# Fitting an antibody to a Nocardia cold-shock protein

How do you cover a surface where aromatic rings sit among charged side chains? Burying a ring is usually favorable, but burying a charge strips away water that a partner must replace. That is our problem on this cold-shock protein from Nocardia.

Here is the target, possibly a single domain: MDRDEVLSSLSNGRFVVVKGMVKWYDEAREFGFIDALDGGPDYLVEAEDLIGCGGRLSAGRIVEFDVTVVPKGPRALRVRAV

And here is our starting antibody Fv: VH: EVQLQQSGPELVKPGASVKMSCKASGYTFTWYFTHWVKQKPGQGLEWIGYIASYIDFIKYNEKFKGKATLTSDKSSSTAYMELSSLTSEDSAVYYCARSSAMVYWGQGTLVTVSA VL: DIVMTQSPATLSVTPGDRVSLSCRASQSIDRGLHWYRQKSHESPRLLIKYVSFRVSGIPSRFSGSGSGSDFTLSINSVEPEDVGVYYCQNNGYGLLTFGSGTKLEIK

A model of the two together, with the target as the first chain:
């Protein structure tokens, strides 16, 4: 999903559920990145946005998440393993 | 169309510095990491580091700390790498690439260090 | 640093052969492993990401398998255009490393 699609979905009040693969997650620094399966942007994930993951994510793990854009860039919300 | 256009070849003397560029187009530059990779003639690939402009984060391979300096200009969607104190060991092709699974690569910048 | 070890260093084959290229990580990288092919005088080309996901436009004769620290790229019927150097890359924990490469040649 490209920038225009993300922004359009958010402006329409719809949450977009995206599938992705965990690139890496740093438990000590409490953040990581997810590679969207559809070839979209790299999504920042933070510890507060993990659901049922025990505060960690393994590289290559398939996850589902909602997306948003903050001033820093694209973020993954409500990240859960599938 | 996603493109990474790198600056042209450089012929430089030992001890000098060189700064090369990687201009991104066809995507939102600040939404992706830009990686840099070194390849000496006839040799393998060596990861130098990345810059993630949207979070002001830079990560270096320890081997290249003090040798390479990564910067970017968000307004021009351009990533830069400067190599300092050049020696013959720095003679290589230098690539930029988008993201850790590198689907998109620049065409490479040849740096030749010659007395 | 995670060391990526590839074998064999050189593989000489006949078109139509099935081949397997090995990549081993010095510690577990889960499924964070990518495969590239580089032809002479070209930029590397990503073939397979995250062990087994073939990138769009890559022929189905290429496949990948493995997990943890032991990974394989398979070509089920080598074509002449497959000549080049194959690199594995860990998608590692903020730090990336490439394997030393396997050169694929046609006899």
């Amino acid at each position: 999903m490209d920038r225009d699609e993300v922004l359009s979905s958010l402006s329409n009040g719809r949450f977009v559920v995206v599938k992705g693969m965990v690139k890496w997650y740093d438990e000590a620094r409490e953040f990581g990145f997810i590679d969207a399966l559809d070839g979209g942007p790299d999504y920042l994930v933070e510890a507060e946005d993990l659901i049922g993951c025990g505060g960690r994510l393994s590289a290559g793990r398939i996850v589902e998440f909602d997306v948003t854009v903050v001033p820093k860039g694209p973020r993954a919300l409500r990240v859960r393993a599938v | 169309e996603v493109q990474l256009q790198q600056s042209g070849p450089e012929l430089v003397k030992p001890g000098a510095s060189v700064k090369m560029s990687c201009k991104a187009s066809g995507y939102t530059f600040t939404w992706y990491f830009t990686h840099w990779v070194k390849q000496k003639p006839g040799q393998g690939l060596e990861w130098i580091g990345y810059i993630a402009s949207y979070i002001d984060f830079i990560k270096y391979n320890e081997k290249f700390k003090g040798k390479a300096t990564l910067t970017s200009d968000k307004s021009s969607s351009t990533a830069y790498m400067e190599l300092s104190s050049l020696t013959s060991e720095d003679s290589a092709v230098y690539y930029c690439a988008r993201s850790s699974a590198m689907v998109y690569w620049g065409q490479g910048t040849l740096v030749t260090v010659s007395a | 640093d995670i060391v990526m070890t590839q074998s064999p260093a050189t593989l000489s084959v006949t078109p139509g052969d099935r081949v397997s290229l090995s990549c081993r990580a010095s510690q577990s990288i889960d499924r964070g492993l990518h495969w590239y092919r580089q032809k002479s005088h070209e930029s590397p080309r990503l073939l397979i990401k995250y062990v087994s996901f073939r990138v769009s436009g890559i022929p189905s004769r290429f496949s990948g398998s493995g997990s943890g620290s032991d990974f394989t790229l398979s070509i089920n019927s080598v074509e002449p255009e497959d000549v080049g150097v194959y690199y594995c890359q860990n998608n590692g924990y903020g730090l990336l490393t490439f394997g030393s490469g396997t050169k694929l040649e046609i006899k």

Every structure and outcome we discuss is computed rather than measured. Numbering runs sequentially along each chain. I label binder residues heavy or light; unlabelled residues belong to the target. Each trial modifies the parent sequence, our best design so far.

## Light Y50->I and light N91->K

Light Y50, in CDR-L2, rests against M21 and D35, while light N91, in CDR-L3, hydrogen-bonds to the K23 backbone. For predicted binding, these substitutions are very harmful. No reliable pose emerges, and we cannot separate their effects.

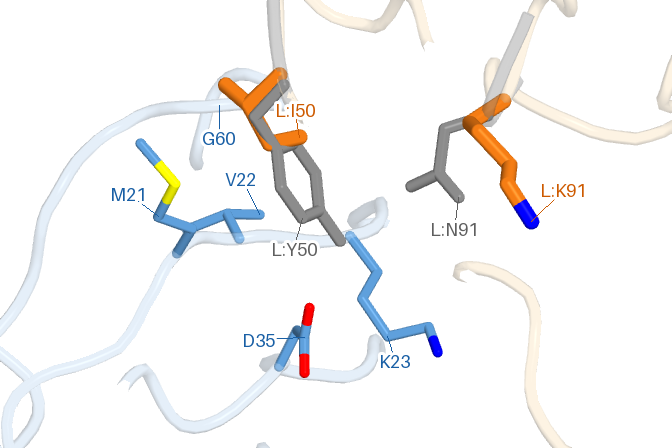
Light Y50->I and N91->K are overlaid on the parent pose, old side chains gray and new orange, with target M21, K23 and D35 in blue. Only one of the repeated predictions is pictured each time, with dashes for its possible hydrogen bonds; the description keeps to bonds found in a majority of the models.

## Light Y50->D and light G92->L

Again we replace the ring touching M21 and D35, along with light G92, which has no steady partner. If both substitutions are introduced, predicted binding weakens sharply. The pose is uncertain, but aspartate could repel D35.

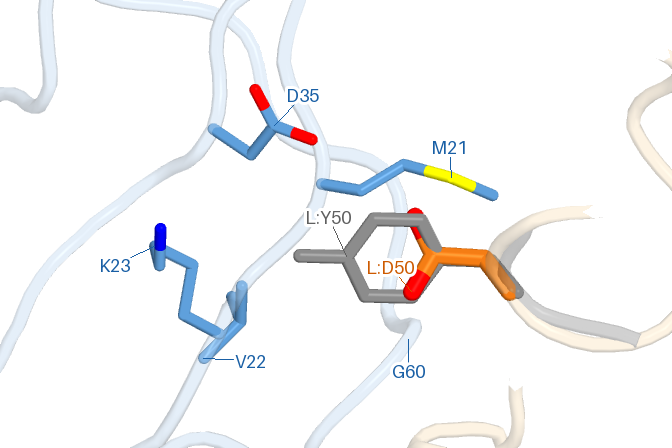
Light Y50->D is overlaid on the parent pose near M21 and D35.

## Light G92->F

Now take that noncontacting CDR-L3 glycine alone. Once it becomes phenylalanine, the modelled interaction is undermined. The ring finds no steady partner, though light F53 gains L37. These contacts don't explain the loss; perhaps the loop needs glycine's flexibility.

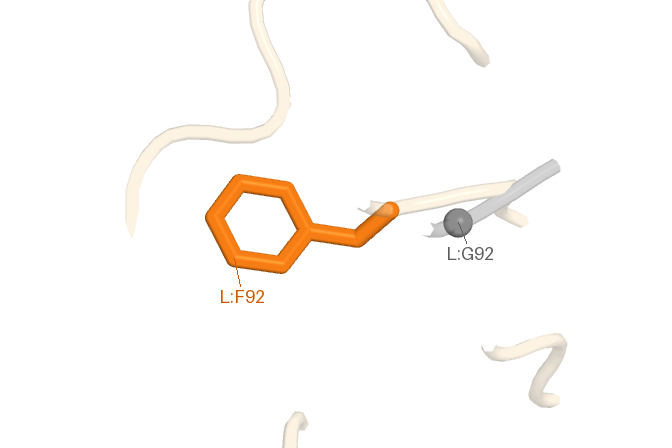
Light G92->F appears with no target residue close enough to draw.

## Light Y50->K

Here lysine replaces the tyrosine against M21 and D35. This variant falls far below the parent sequence in predicted binding. It has no dependable pose, suggesting that a charge complementary to D35 cannot replace the ring's packing.

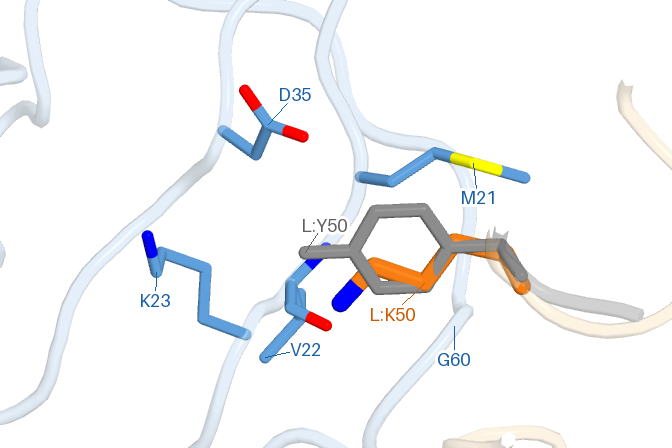
Light Y50->K is superimposed on the parent pose near M21, K23 and D35.

## Light R31->N and light Y50->W

Light R31, in CDR-L1, shares a backbone hydrogen bond with A59, and light Y50 covers M21 and D35. For predicted binding, the pair makes little difference, so we keep the parent sequence. Asparagine only grazes I62, while tryptophan retains both packing partners and adds L37. Another aromatic seems acceptable here.

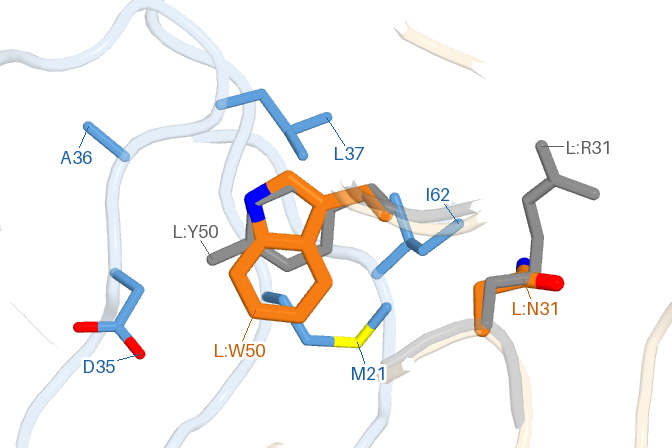
Light Y50->W and R31->N appear near M21, D35, L37 and I62, with the parent overlaid on the new pose.

## Heavy Y32->G

Over in CDR-H1, heavy Y32 lies against the target loop at G40 and P41. If we introduce glycine, binding is expected to weaken greatly. No convincing pose remains, plausibly because we lose favorable packing between an aromatic ring and proline.

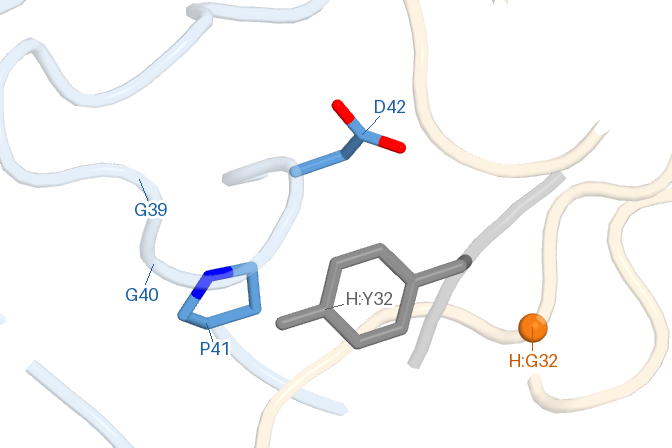
Heavy Y32->G is overlaid on the parent pose beside G40 and P41.

## Light F53->G

Light F53, in CDR-L2, touches M21. Once its ring is removed, predicted binding is about preserved, and the parent sequence stays. Glycine makes no steady contact, but light N91 gains a hydrogen bond to D35, which may compensate.

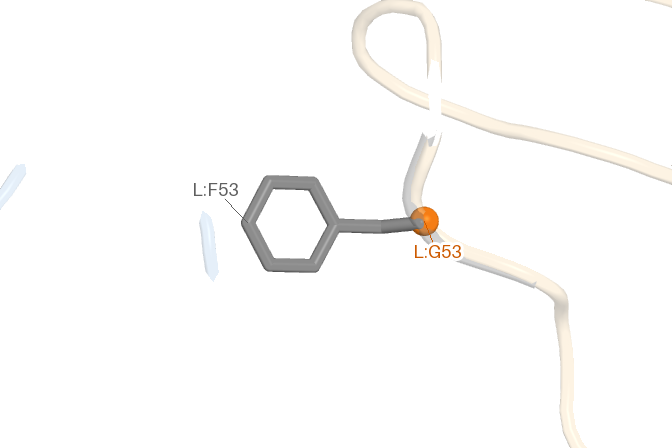
Light F53->G appears with the parent overlaid on the new pose and no target residue within drawing range.

## Heavy Y32->F and heavy F33->T

Heavy Y32 covers G40 and P41, and heavy F33 meets the target's own F33. The binder carrying both substitutions greatly underperforms the parent sequence in predicted binding. Its placement is unresolved. Losing a ring seems more drastic than losing a hydroxyl, but either could matter.

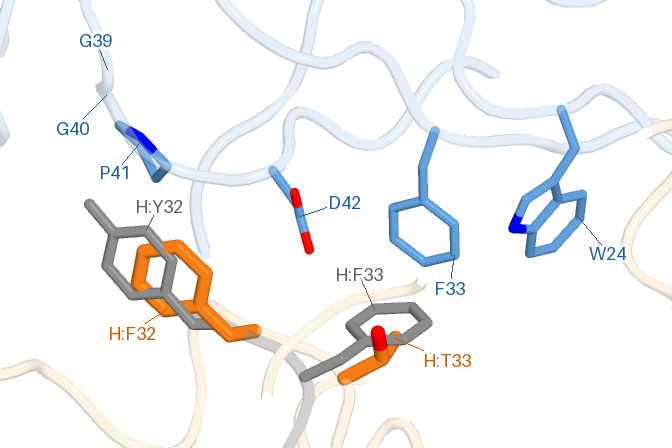
Heavy Y32->F and F33->T appear with target W24, F33, G40 and P41.

## Light N91->G

Recall that light N91 hydrogen-bonds to the K23 backbone. For predicted binding, glycine here is highly beneficial, and we carry it forward. It only brushes K23 and W24, but elsewhere heavy T28 hydrogen-bonds to R3, heavy S100 hydrogen-bonds to D35, and light F53 reaches L37. Removing a side chain may let the whole interface settle.

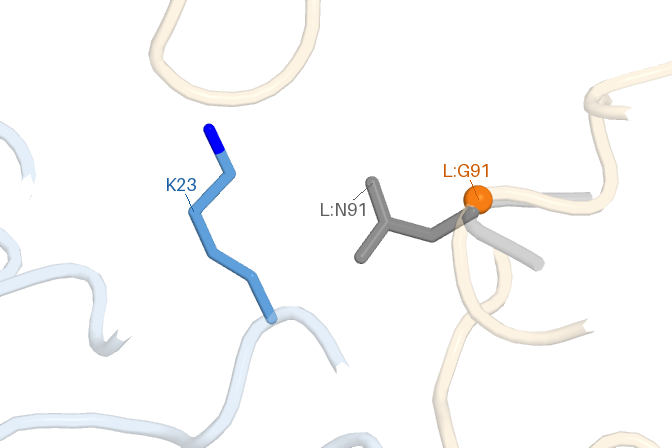
Light N91->G appears beside K23.

## Heavy T28->R and light F53->S

In our new parent sequence, heavy T28 in CDR-H1 hydrogen-bonds to R3, and light F53 touches L37. If both are replaced, predicted binding drops steeply. Arginine brings positive charge near R3, and serine has no steady contact. The pose shifts, with heavy F33 losing W24 and heavy Y54 losing P74. Repulsion and lost packing may both contribute.

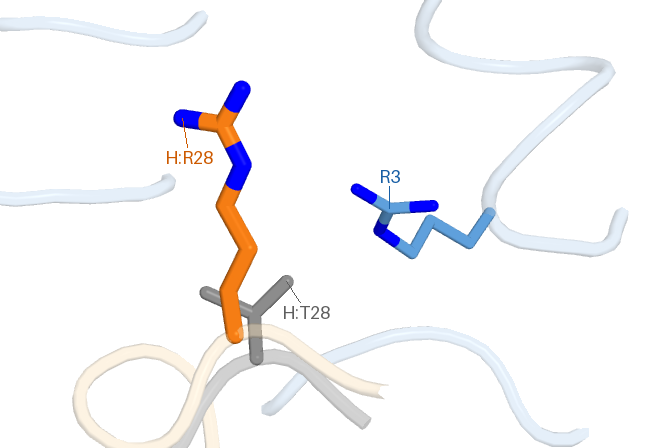
Heavy T28->R appears beside R3.

## Heavy F33->Y and heavy F57->Y

Heavy F33 now sits against target W24, F33 and D42, while heavy F57, in CDR-H2, skims R29. Once both gain hydroxyls, the modelled interaction weakens. Heavy Y33 trades packing on W24 for a hydrogen bond, and heavy Y57 meets F31. That trade may be unfavorable, though neither substitution is isolated.

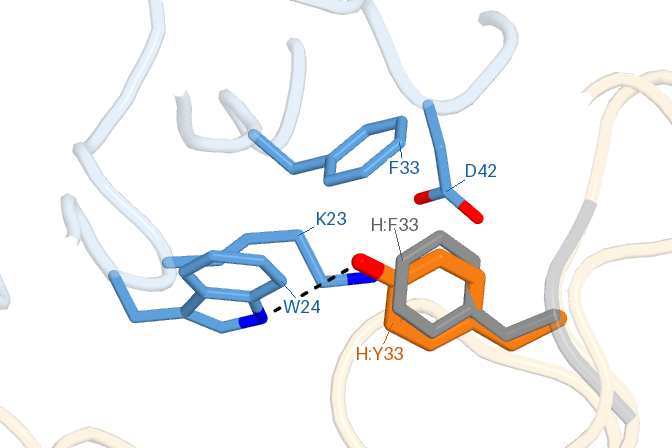
Heavy F33->Y appears among target K23, W24, F33 and D42.

## Heavy S100->K and light Y93->Q

Heavy S100, in CDR-H3, hydrogen-bonds to D35, and light Y93, in CDR-L3, to the A59 backbone. This double variant trails the parent sequence badly in predicted binding. Without a trustworthy pose, we can only suspect crowding by lysine or the loss of tyrosine's contacts.

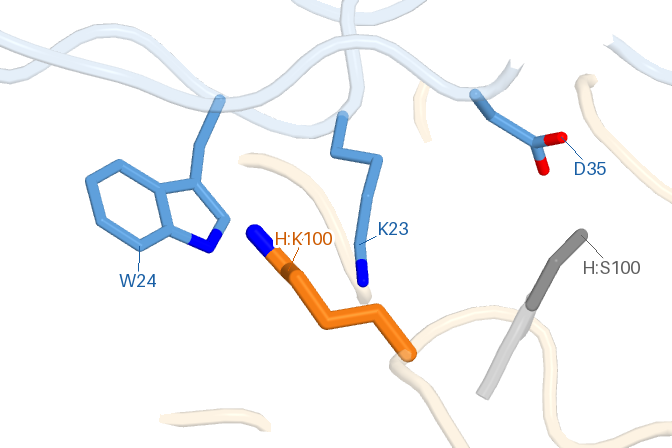
Heavy S100->K is overlaid on the parent pose near K23, W24 and D35.

## Heavy Y54->Q and heavy S99->G

Heavy Y54, in CDR-H2, spans target F33, L44 and K72 through P74; heavy S99 hydrogen-bonds to D42. For predicted binding, these substitutions are harmful. Glutamine keeps only K72 and G73, glycine scarcely reaches D42, and heavy S100 switches from D35 to D42. Reduced packing or rearranged hydrogen bonds could be responsible.

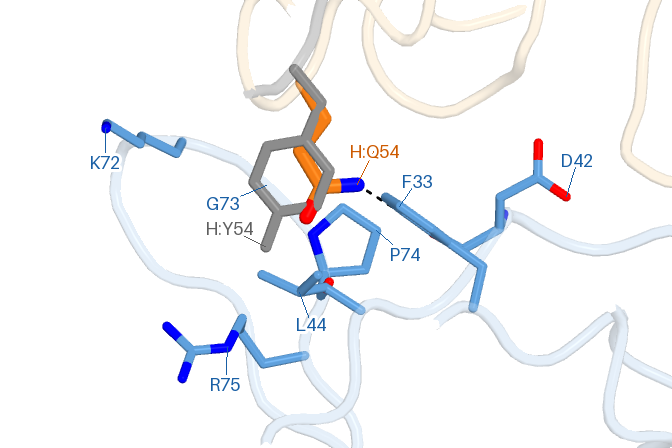
Heavy Y54->Q appears with target F33, L44, K72, G73 and P74.

## Heavy S100->A

Here we remove just the hydroxyl that bonds to D35. If alanine is introduced, binding is predicted to weaken. It makes only glancing contact with K23, which suggests that serine's hydrogen bond is useful.

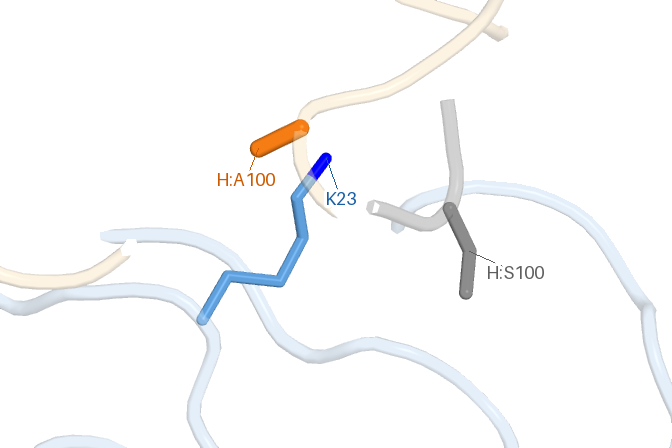
Heavy S100->A appears near K23, with the parent overlaid on the new pose.

## Heavy F57->Y and light F53->G

Heavy F57 grazes R29, and light F53 leans on L37. Once both substitutions are made, the computed interaction is severely undermined. Tyrosine reaches F31, glycine has no steady partner, and light Y93 loses its bond to A59. This glycine was tolerated earlier, so the cost may come from the tyrosine or the changed parent sequence.

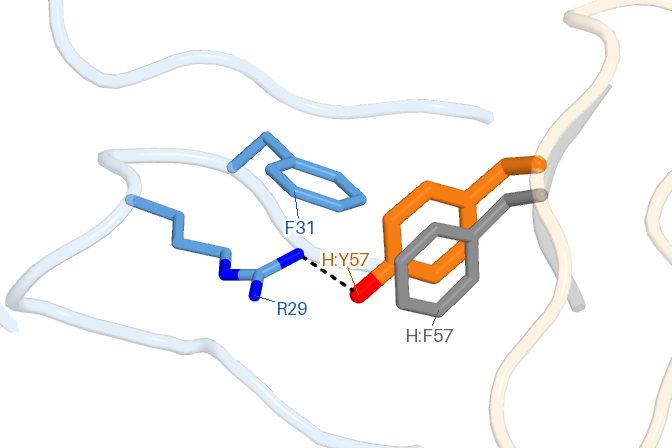
Heavy F57->Y appears near R29 and F31.

## Light Y50->K and light F53->Y

Light Y50 now contacts M21, K23 and G60 and hydrogen-bonds to D35, while light F53 touches L37. The variant carrying both substitutions is predicted to bind far less well. No pose is convincing, echoing the earlier trial with this lysine alone.

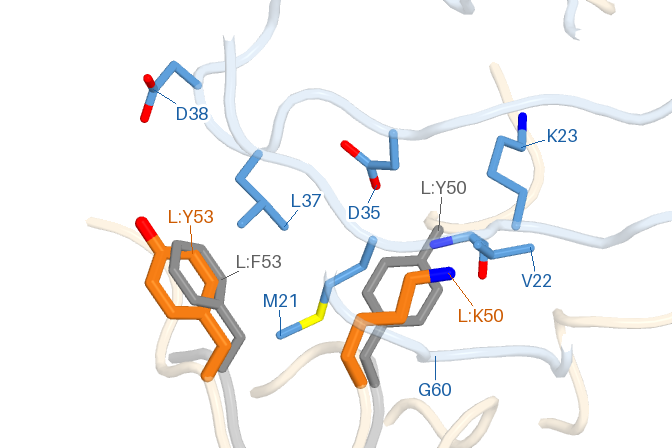
Light Y50->K and F53->Y are overlaid on the parent pose near M21, D35 and L37.

## Heavy Y32->R and light F53->L

Heavy Y32 covers G40 and P41, and light F53 meets L37. For predicted binding, this pair is very harmful. Arginine keeps P41, hydrogen-bonds to the G40 backbone and forms a salt bridge with D42; leucine touches M21. But hydrogen bonds to R3, D35 and A59 disappear elsewhere, which may outweigh those local gains.

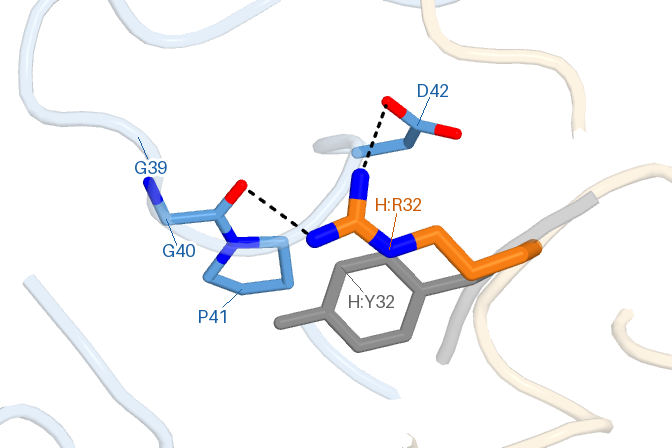
Heavy Y32->R appears beside G40, P41 and D42.

## Heavy A52->I and heavy Y54->M

In CDR-H2, heavy A52 has no steady partner, while heavy Y54 covers target F33, L44 and K72 through P74. If both substitutions are introduced, predicted binding improves, and we keep them. Isoleucine reaches target W24 and F33. Methionine retains most of tyrosine's packing, giving up L44 and a hydrogen bond to the P74 backbone; heavy T28 also loses its bond to R3. Fuller coverage of the aromatic patch may explain the gain, but the credit belongs to the pair.

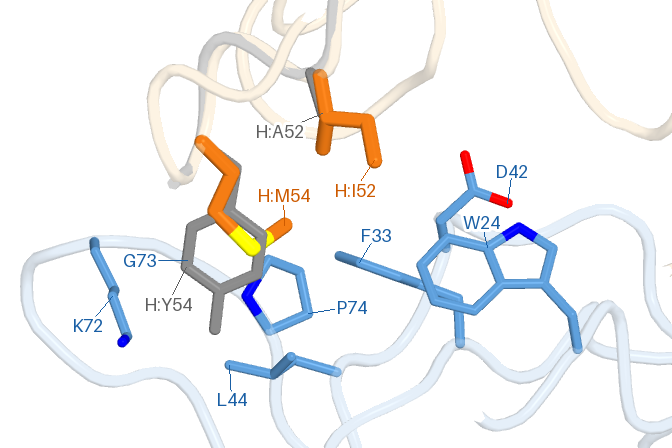
Heavy A52->I and Y54->M appear with target W24, F33, K72 and P74.

## What this target wants

Our best design carries light N91->G, heavy A52->I and heavy Y54->M. Its interface is confidently modelled, and its predicted binding is far better than at the start.

Here is its sequence: VH: EVQLQQSGPELVKPGASVKMSCKASGYTFTWYFTHWVKQKPGQGLEWIGYIISMIDFIKYNEKFKGKATLTSDKSSSTAYMELSSLTSEDSAVYYCARSSAMVYWGQGTLVTVSA VL: DIVMTQSPATLSVTPGDRVSLSCRASQSIDRGLHWYRQKSHESPRLLIKYVSFRVSGIPSRFSGSGSGSDFTLSINSVEPEDVGVYYCQNGGYGLLTFGSGTKLEIK

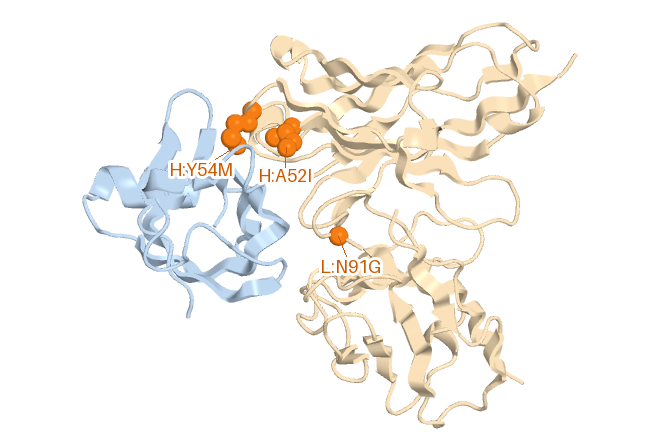
The whole complex shows the target in pale blue, the binder in pale orange and the substituted side chains as orange spheres.

So what should you take away? The predictions favor nonpolar side chains at heavy 33, 52, 54 and 55 over the aromatic patch of target W24, F31 and F33. They favor aromatic rings at heavy 32, against P41, and at light 50, against M21 and D35. The target's acids pair with small hydroxyl donors, heavy S100 with D35 and, less certainly, heavy S99 with D42. Heavy W31 adds packing and light K49 a salt bridge to D35, though neither is tested here.

The predictions also favor glycine at light 91 and 92. They argue against lysine at light 50, against stripping the ring from heavy 32 and, more tentatively, against positive charge beside R3. Judge each new contact by what happens across the rest of the interface.